Fitting a nanobody loop to a helix-turn-helix regulator

How can one loop cover a patch of aromatic side chains while also satisfying the charges and exposed backbone beside it? That is the problem posed by this site on a helix-turn-helix transcriptional regulator from Bacillaceae. Every structure and outcome here comes from computational prediction, and none was measured.

Target sequence: MTNETFKLIRLYTGLSQQGFAEKINVGKATVSMIEGGKRPITDNVKSKLASHFDLTDDFFVYLEKMKSISHINNTIK

Starting nanobody (VHH): QVQLQESGGGLVQAGGSLRLSCAASGSNLSLRAMGWYRQAPGKEREFVAGINSAGSTKYADSVKGRFTISRDNAKNTVYLQMNSLKPEDTAVYYCAVADIPFFNLRVDRESNYGYWGQGTQVTVSS

This is the structural model for those sequences.
Amino acid sequence: MTNETFKLIRLYTGLSQQGFAEKINVGKATVSMIEGGKRPITDNVKSKLASHFDLTDDFFVYLEKMKSISHINNTIK
Amino acid sequence: QVQLQESGGGLVQAGGSLRLSCAASGSNLSLRAMGWYRQAPGKEREFVAGINSAGSTKYADSVKGRFTISRDNAKNTVYLQMNSLKPEDTAVYYCAVADIPFFNLRVDRESNYGYWGQGTQVTVSS
């Protein structure tokens, strides 16, 4: 999982960095540093994501589709 | 806010059936996971069944093959059909709705549910 994918998950939940940190039980600083590319996604953070989200192949296919839609929407700018 | 009202509980003999309903108001639930939990006297509340917004379901092992969860998004309602009831199914049954509208939440994780009904009693006599 990339740091970009981590941020995309949070954005599609509609949660702030603080709200997402609370939901998966990590520090807000951990979320902000991962999303800023300053800290890698550890196995501990992946485990906490998996305790709340079904991190299946279908889920990642969905995320890739949403990224494609977002790129299409941004090309008009 | 989401408000939840369970109905359909009652007294039934072992081997019988009941259908629980949970109607929601205050929000469109079509994007939210929904679930049923139960709590018997002196026990911790336990997962029974859950359904995500895409219709994928999960069941506790103790109820598989006997219980069926379904949803009617037009009525903002989730159902639990309970067949082949046993005395050990006796509990207060709670309807629950996910705290965020995200299709890929685990439905068997209690901390994913932010809204809870008051519960309906199911009593199965031998």

Numbering runs sequentially along each chain, without an antibody scheme. Residues 99 to 112 belong to the binder's CDR3 loop, and all lower numbers mentioned belong to the target. Each mutant is compared with the parent sequence, meaning the best design up to that point.

What does F102->Y do, given that the binder's phenylalanine rests against target Y12, T13, F53 and F59?

Prediction: The mutant ranks worse and is set aside. It has no reliable pose, but the added hydroxyl may be hard to accommodate among mostly nonpolar neighbours.

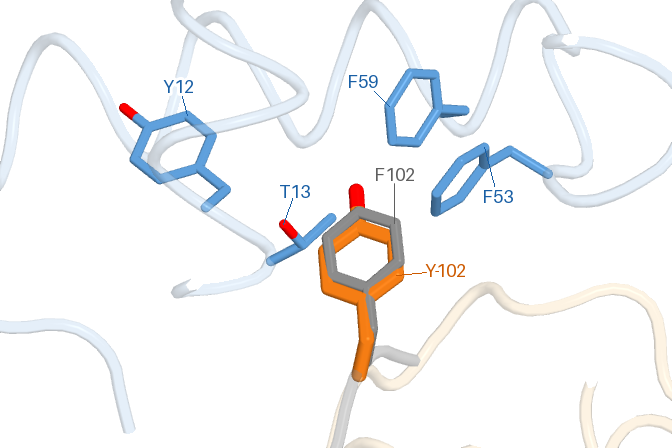
F102->Y, with the old side chain in gray, the new one in orange and target Y12, T13, F53 and F59 in blue. Throughout, dashed lines are the polar contacts of just the one model drawn; the discussion ignores those that don't recur across predictions.

Binder R109 touches target S51 and hydrogen bonds to its backbone. What follows from R109->Y?

Prediction: Predicted binding is reduced, so arginine stays. The tyrosine's placement is uncertain, though a rigid ring may be less able to aim a donor at that backbone.

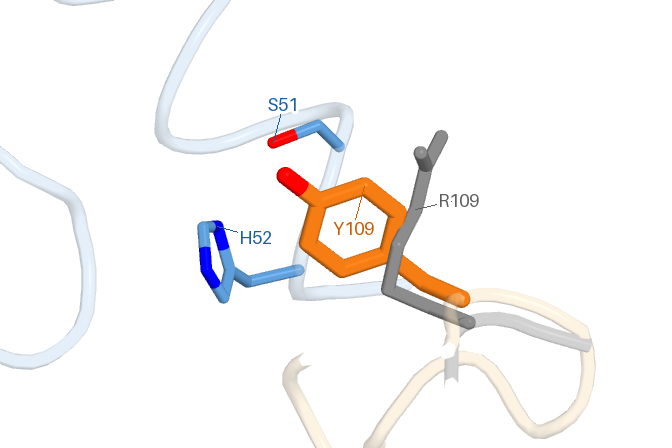
R109->Y beside target S51 and H52.

Binder R106 lies along target S51, H52, F53 and D54, hydrogen bonding to the A50 backbone and pairing its main chain with that of H52. How does R106->P fare?

Prediction: It is a poorer predicted binder and is dropped. The model settles on no clear arrangement. Proline lacks both a backbone NH and side-chain donors, which probably undermines those bonds.

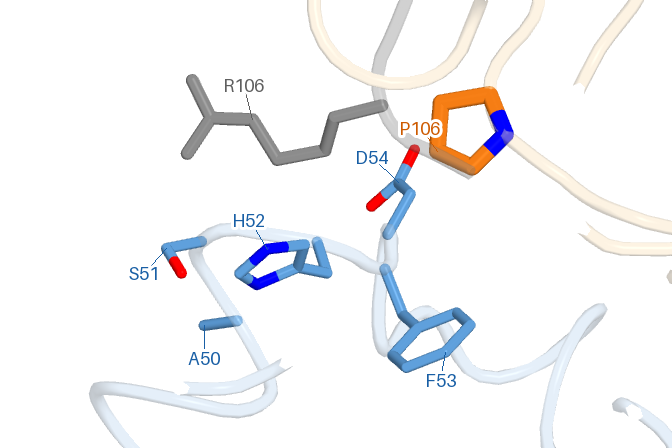
R106->P along target residues A50 to D54.

What happens with I100->F, where the binder's isoleucine meets target T13, L15 and K23?

Prediction: This ranks worse, and isoleucine remains. The new contacts cannot be trusted, but a broad ring may fit less easily than a compact, branched chain.

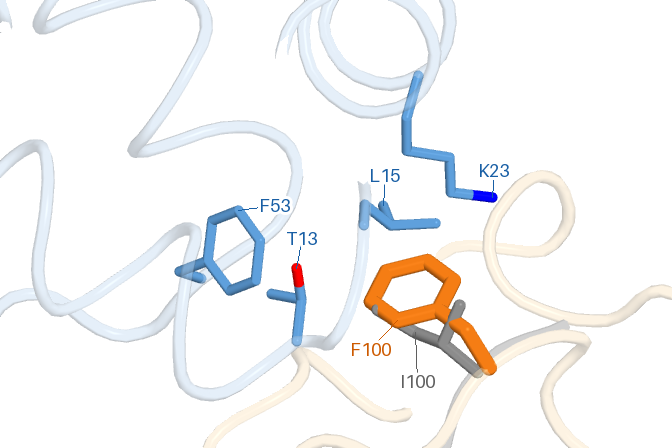
I100->F among target T13, L15, K23 and F53.

Binder F103 leans on target F59 and Y62. What is the effect of F103->Y?

Prediction: Predicted binding is essentially unchanged, and the parent sequence is retained. Without a dependable pose, contacts cannot explain why the hydroxyl is tolerated.

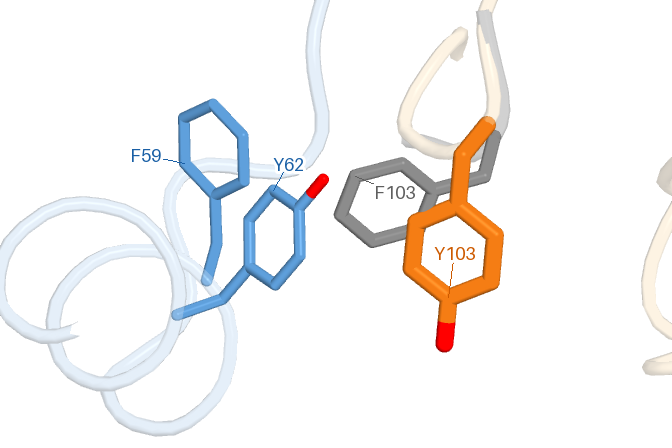
F103->Y next to target F59 and Y62.

What about F102->V, replacing the ring that contacts target Y12, T13, F53 and F59?

Prediction: The mutant ranks far better and becomes the parent sequence. V102 itself touches only Y12, but its neighbours adjust. Binder D99 now rests against target K23, I100 reaches F53, and the F103 backbone hydrogen bonds to Y12, while N104 stops packing against D54. A small side chain seems to let the rest of the loop settle more favorably.

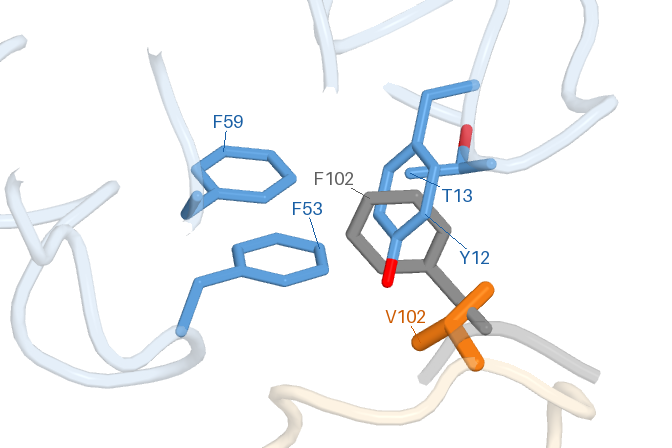
F102->V with target Y12, T13, F53 and F59.

Binder N104 now contacts target Y12 and F59 and hydrogen bonds to Y12 and the D54 backbone. Where does N104->W lead?

Prediction: It ranks about the same and is not adopted. Tryptophan spreads over target I9, Y12, T13, F53 and F59 and preserves the main-chain bond with D54. However, asparagine's other hydrogen bonds disappear, as does the packing of binder D99 on K23, I100 on F53 and V102 on Y12. Gains and losses plausibly cancel.

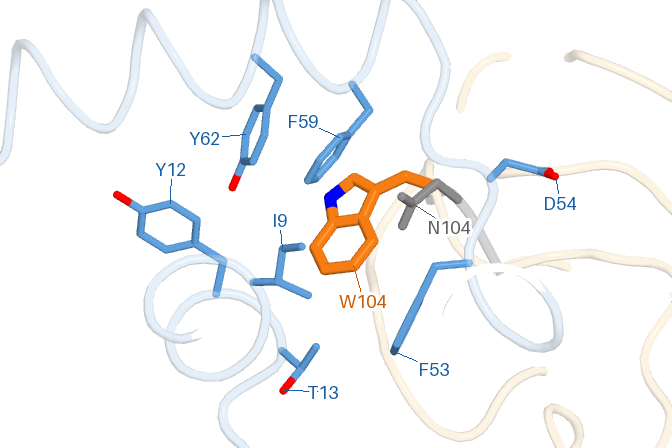
N104->W amid target I9, Y12, T13, F53, D54 and F59.

With valine at 102, binder I100 touches target F53 as well as T13, L15 and K23. How does I100->F do in this setting?

Prediction: Predicted binding is greatly reduced, and the edit is discarded. No firm pose emerges, but a loss in both backgrounds suggests that this spot suits an aliphatic chain more than a ring.

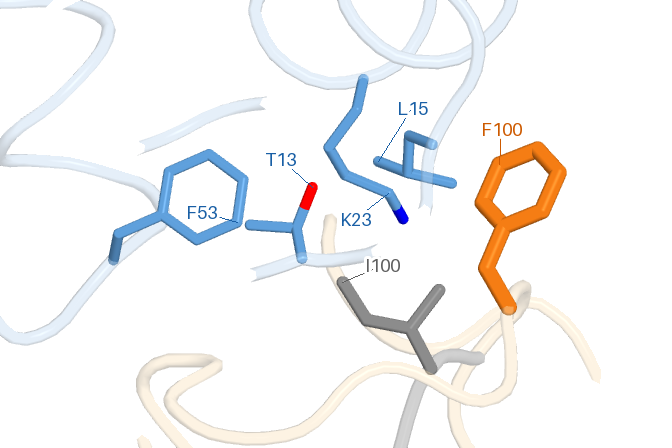
I100->F surrounded by target T13, L15, K23 and F53.

Binder V102 contacts just target Y12. What comes of V102->W?

Prediction: The result is a far poorer predicted binder, so valine is kept. The indole cannot be placed with confidence. Its bulk probably undoes the fit that valine allows.

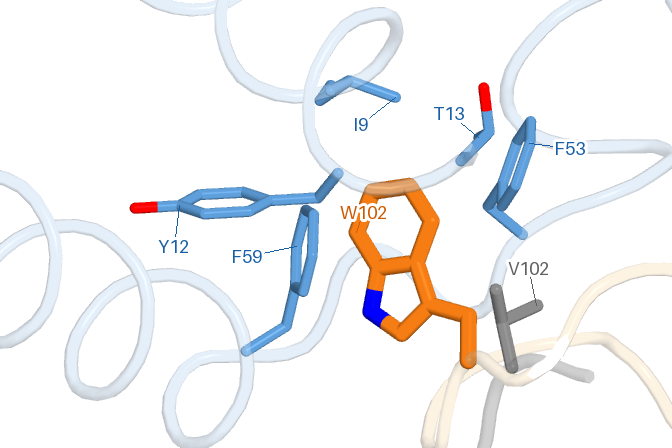
V102->W near target I9, Y12, T13, F53 and F59.

How does R106->N compare, given that the binder's arginine runs along target S51 to D54 and bonds to the A50 and H52 backbones?

Prediction: It ranks worse, leaving arginine in place. Asparagine hydrogen bonds to the backbones of target A50, S51 and D54 and keeps the H52 pairing, but packs only against H52 and F53. Binder D99 also loses its packing on K23. Extra hydrogen bonds apparently do not repay the surface that the longer chain covers.

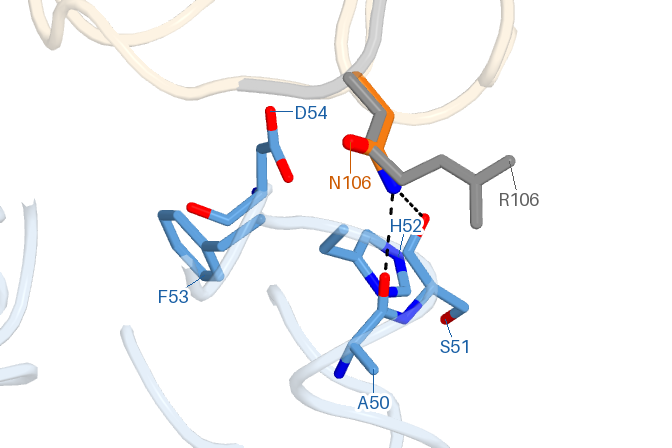
R106->N alongside target residues A50 to D54.

Binder N112 sits against target H52 and hydrogen bonds to its backbone and to K23. What does N112->E bring?

Prediction: Predicted binding drops sharply, and the parent sequence stands. The geometry is unresolved. Although glutamate could attract the lysine, it cannot donate a hydrogen bond to a backbone carbonyl, which may matter more.

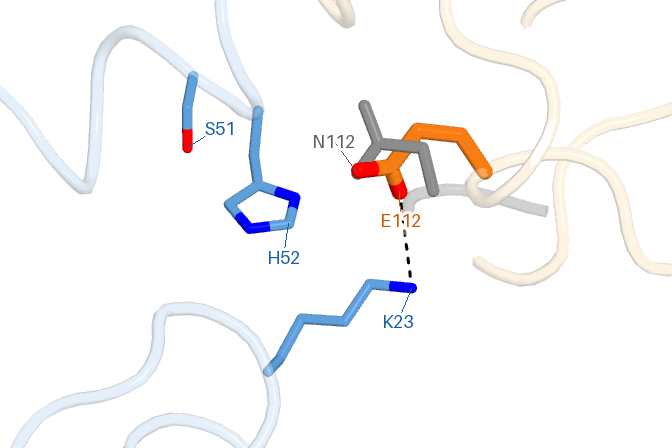
N112->E with target K23, S51 and H52.

Binder D99 lies against target K23 and forms a salt bridge with it. What is the result of D99->P?

Prediction: The mutant ranks far worse and is left behind. There is no trustworthy pose. Proline removes the charge and constrains the backbone, and either could be responsible.

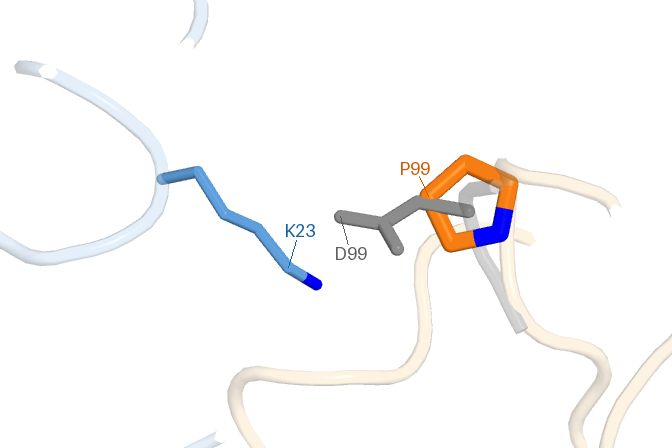
D99->P laid onto the earlier design's pose, beside target K23.

And N112->L, at the asparagine that bonds to target K23 and the H52 backbone?

Prediction: This is a much poorer predicted binder, so asparagine stays. Leucine's position is uncertain, but it is similar in size and has no polar group, suggesting that the amide's hydrogen bonding is what counts.

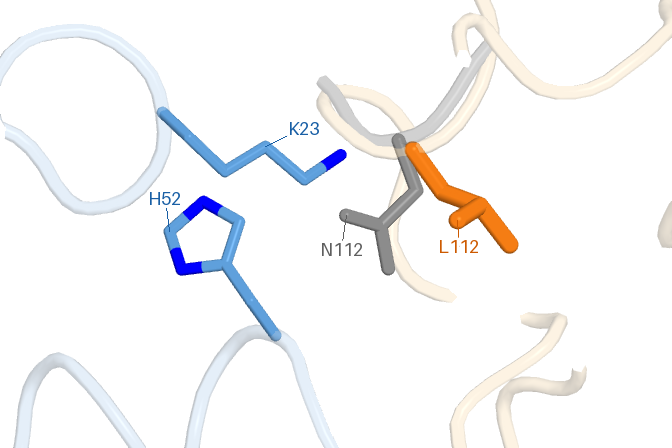
N112->L overlaid on the earlier design's pose, with target K23 and H52.

What does R109->N do to the binder, whose arginine touches target S51 and bonds to its backbone?

Prediction: Predicted binding is improved, and the edit joins the parent sequence. Asparagine keeps the hydrogen bond without packing against S51. Elsewhere, binder N104 gains contact with target F53, while I100 leaves F53 and D99 no longer packs against K23. A short amide may supply the same bond with less flexibility to give up.

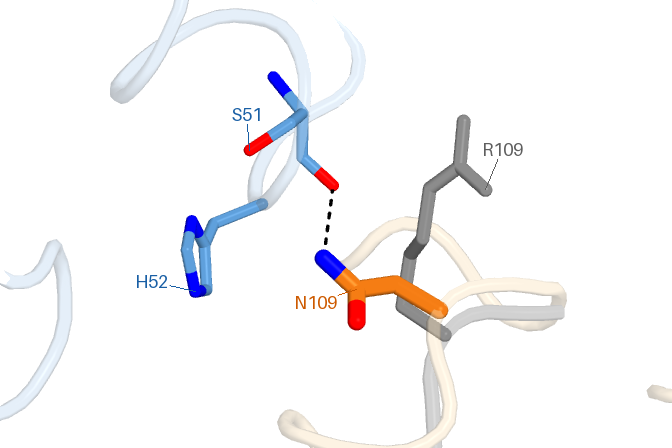
R109->N next to target S51 and H52.

V102->L adds one carbon to the binder side chain resting on target Y12. How does it rank?

Prediction: It ranks far worse, and valine remains. Leucine reaches target T13 as well as Y12, but binder I100 loses T13 and N104 loses F53. The longer chain appears to win its contact at its neighbours' expense.

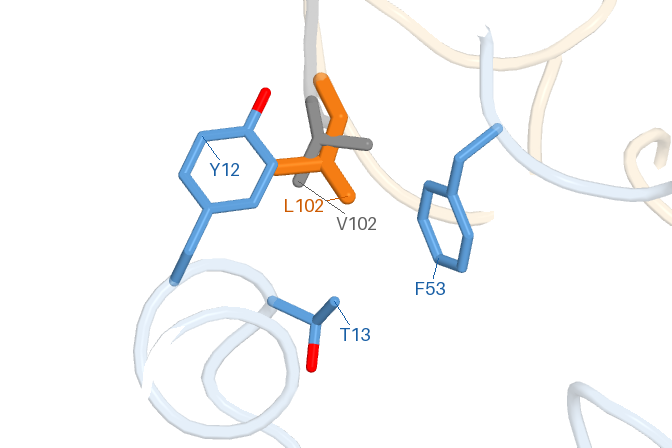
V102->L against target Y12, T13 and F53.

Binder V102 touches target Y12, F103 meets Y12, F59 and Y62, and S111 hydrogen bonds to H52. What happens with V102->L/F103->W/S111->I?

Prediction: Predicted binding is strongly reduced, and none of the edits is kept. The complex is too uncertain to read. Leucine at 102 is costly alone and could account for the loss, so the other edits cannot be judged.

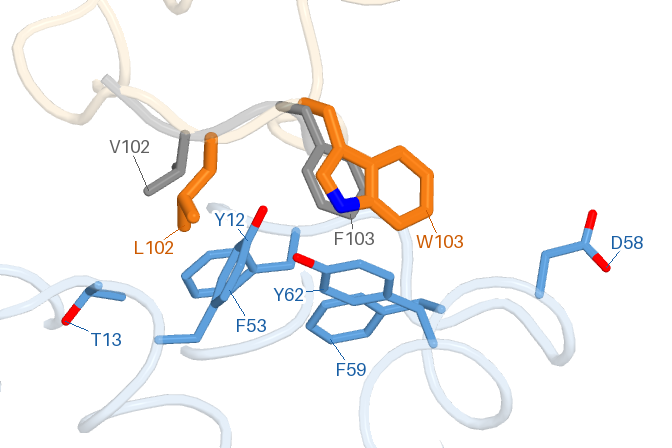
V102->L/F103->W with target Y12, T13, F53, D58, F59 and Y62.

Binder I100 contacts target T13, L15 and K23, F103 covers Y12, F59 and Y62, and R106 follows A50 to D54, now with a salt bridge to D54. How does I100->Y/F103->V/R106->K fare?

Prediction: It is a far poorer predicted binder and goes no further. No convincing pose is found. A ring at 100 may fit badly, as phenylalanine seems to, but the edits' effects cannot be separated.

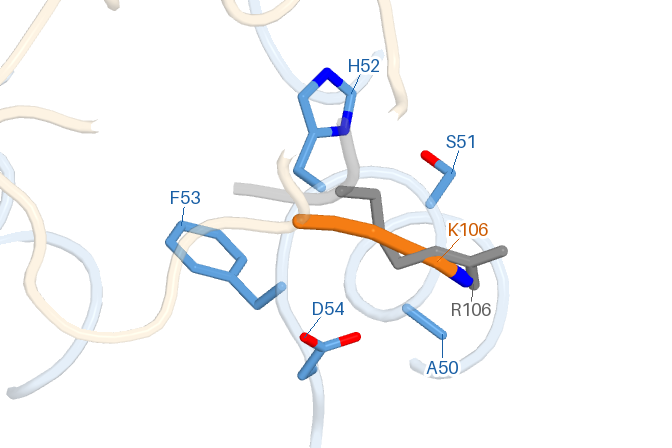
R106->K beside target residues A50 to D54.

Binder N104 contacts target Y12, F53 and F59 and bonds to Y12 and D54, R106 spans A50 to D54, and N109 bonds to the S51 backbone. What of N104->G/R106->K/N109->Y?

Prediction: The combination ranks far worse, so the parent sequence holds. Its contacts are unclear. Glycine may loosen the loop, lysine lacks arginine's broad hydrogen-bonding head, and tyrosine at 109 is unfavorable in the starting design, but no single edit can be blamed.

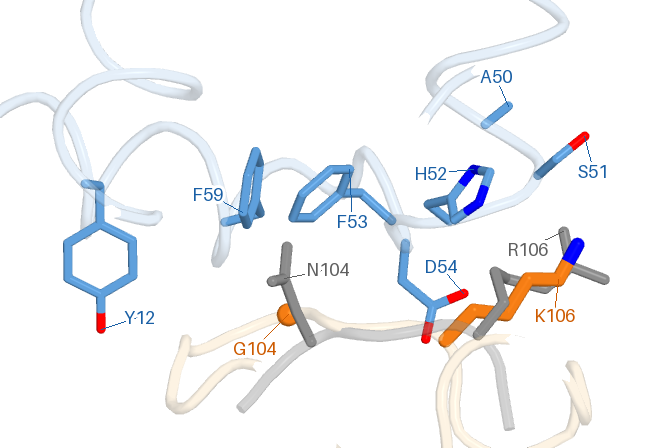
N104->G/R106->K with target Y12, A50 to D54 and F59.

Binder F103 lies on target Y12, F59 and Y62, N104 engages Y12, F53, D54 and F59, and L105 touches F53. What does F103->Q/N104->W/L105->Y give?

Prediction: The mutant is a better predicted binder and becomes the parent sequence. Q103 gives up the ring's packing but keeps the backbone hydrogen bond to target Y12. W104 covers Y12, D54, D58, F59 and Y62 and retains the main-chain bond with D54. Y105 rests on H52 and F53 and hydrogen bonds to K23. That lysine gains a bond to the binder's S111 backbone while losing its contacts with I100 and N112. Tryptophan alone makes little difference in an earlier parent sequence, so it may benefit here from room vacated by F103, although the gain can be assigned only to the set.

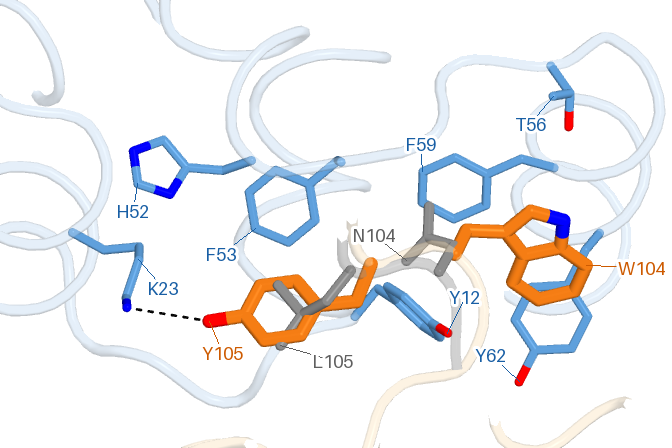
N104->W/L105->Y among target Y12, K23, H52, F53, F59 and Y62.

The best design overall carries F102->V/F103->Q/N104->W/L105->Y/R109->N. It ranks far better than the starting nanobody, and its interface is modelled with confidence.

Final sequence: QVQLQESGGGLVQAGGSLRLSCAASGSNLSLRAMGWYRQAPGKEREFVAGINSAGSTKYADSVKGRFTISRDNAKNTVYLQMNSLKPEDTAVYYCAVADIPVQWYRVDNESNYGYWGQGTQVTVSS

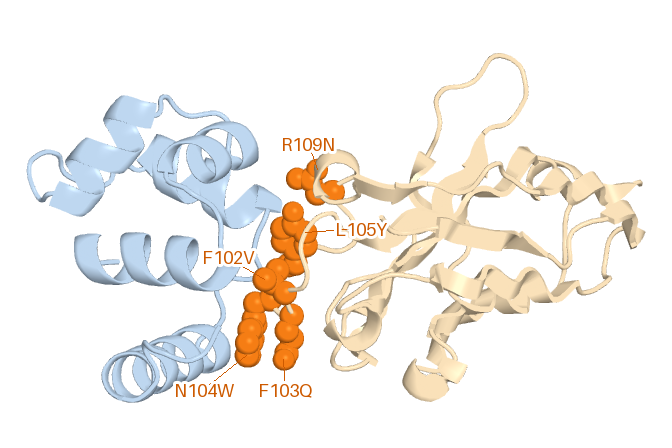
The whole final complex, with the target in pale blue, the binder in pale orange and side chains that differ from the start as orange spheres.

What, then, does this target want from a binder? On its aromatic face, the predictions favor a small valine at binder position 102, with isoleucine at 100 against target T13 and L15. They also favor Q103, W104 and Y105 as a group, placing tryptophan across target Y12, F59 and Y62 and tyrosine against H52 and F53. Along the polar edge, they favor keeping binder D99 paired with target K23, a long arginine at 106 over A50 to D54, and asparagines at 109 and 112 that bond to the S51 and H52 backbones.

The predictions argue against leucine or aromatic rings at binder position 102, phenylalanine at 100, tyrosine at 109, proline at 99 or 106, asparagine at 106, and glutamate or leucine at 112. A side chain that touches more of the target does not necessarily improve predicted binding, so each edit is best judged by what it does to the whole loop.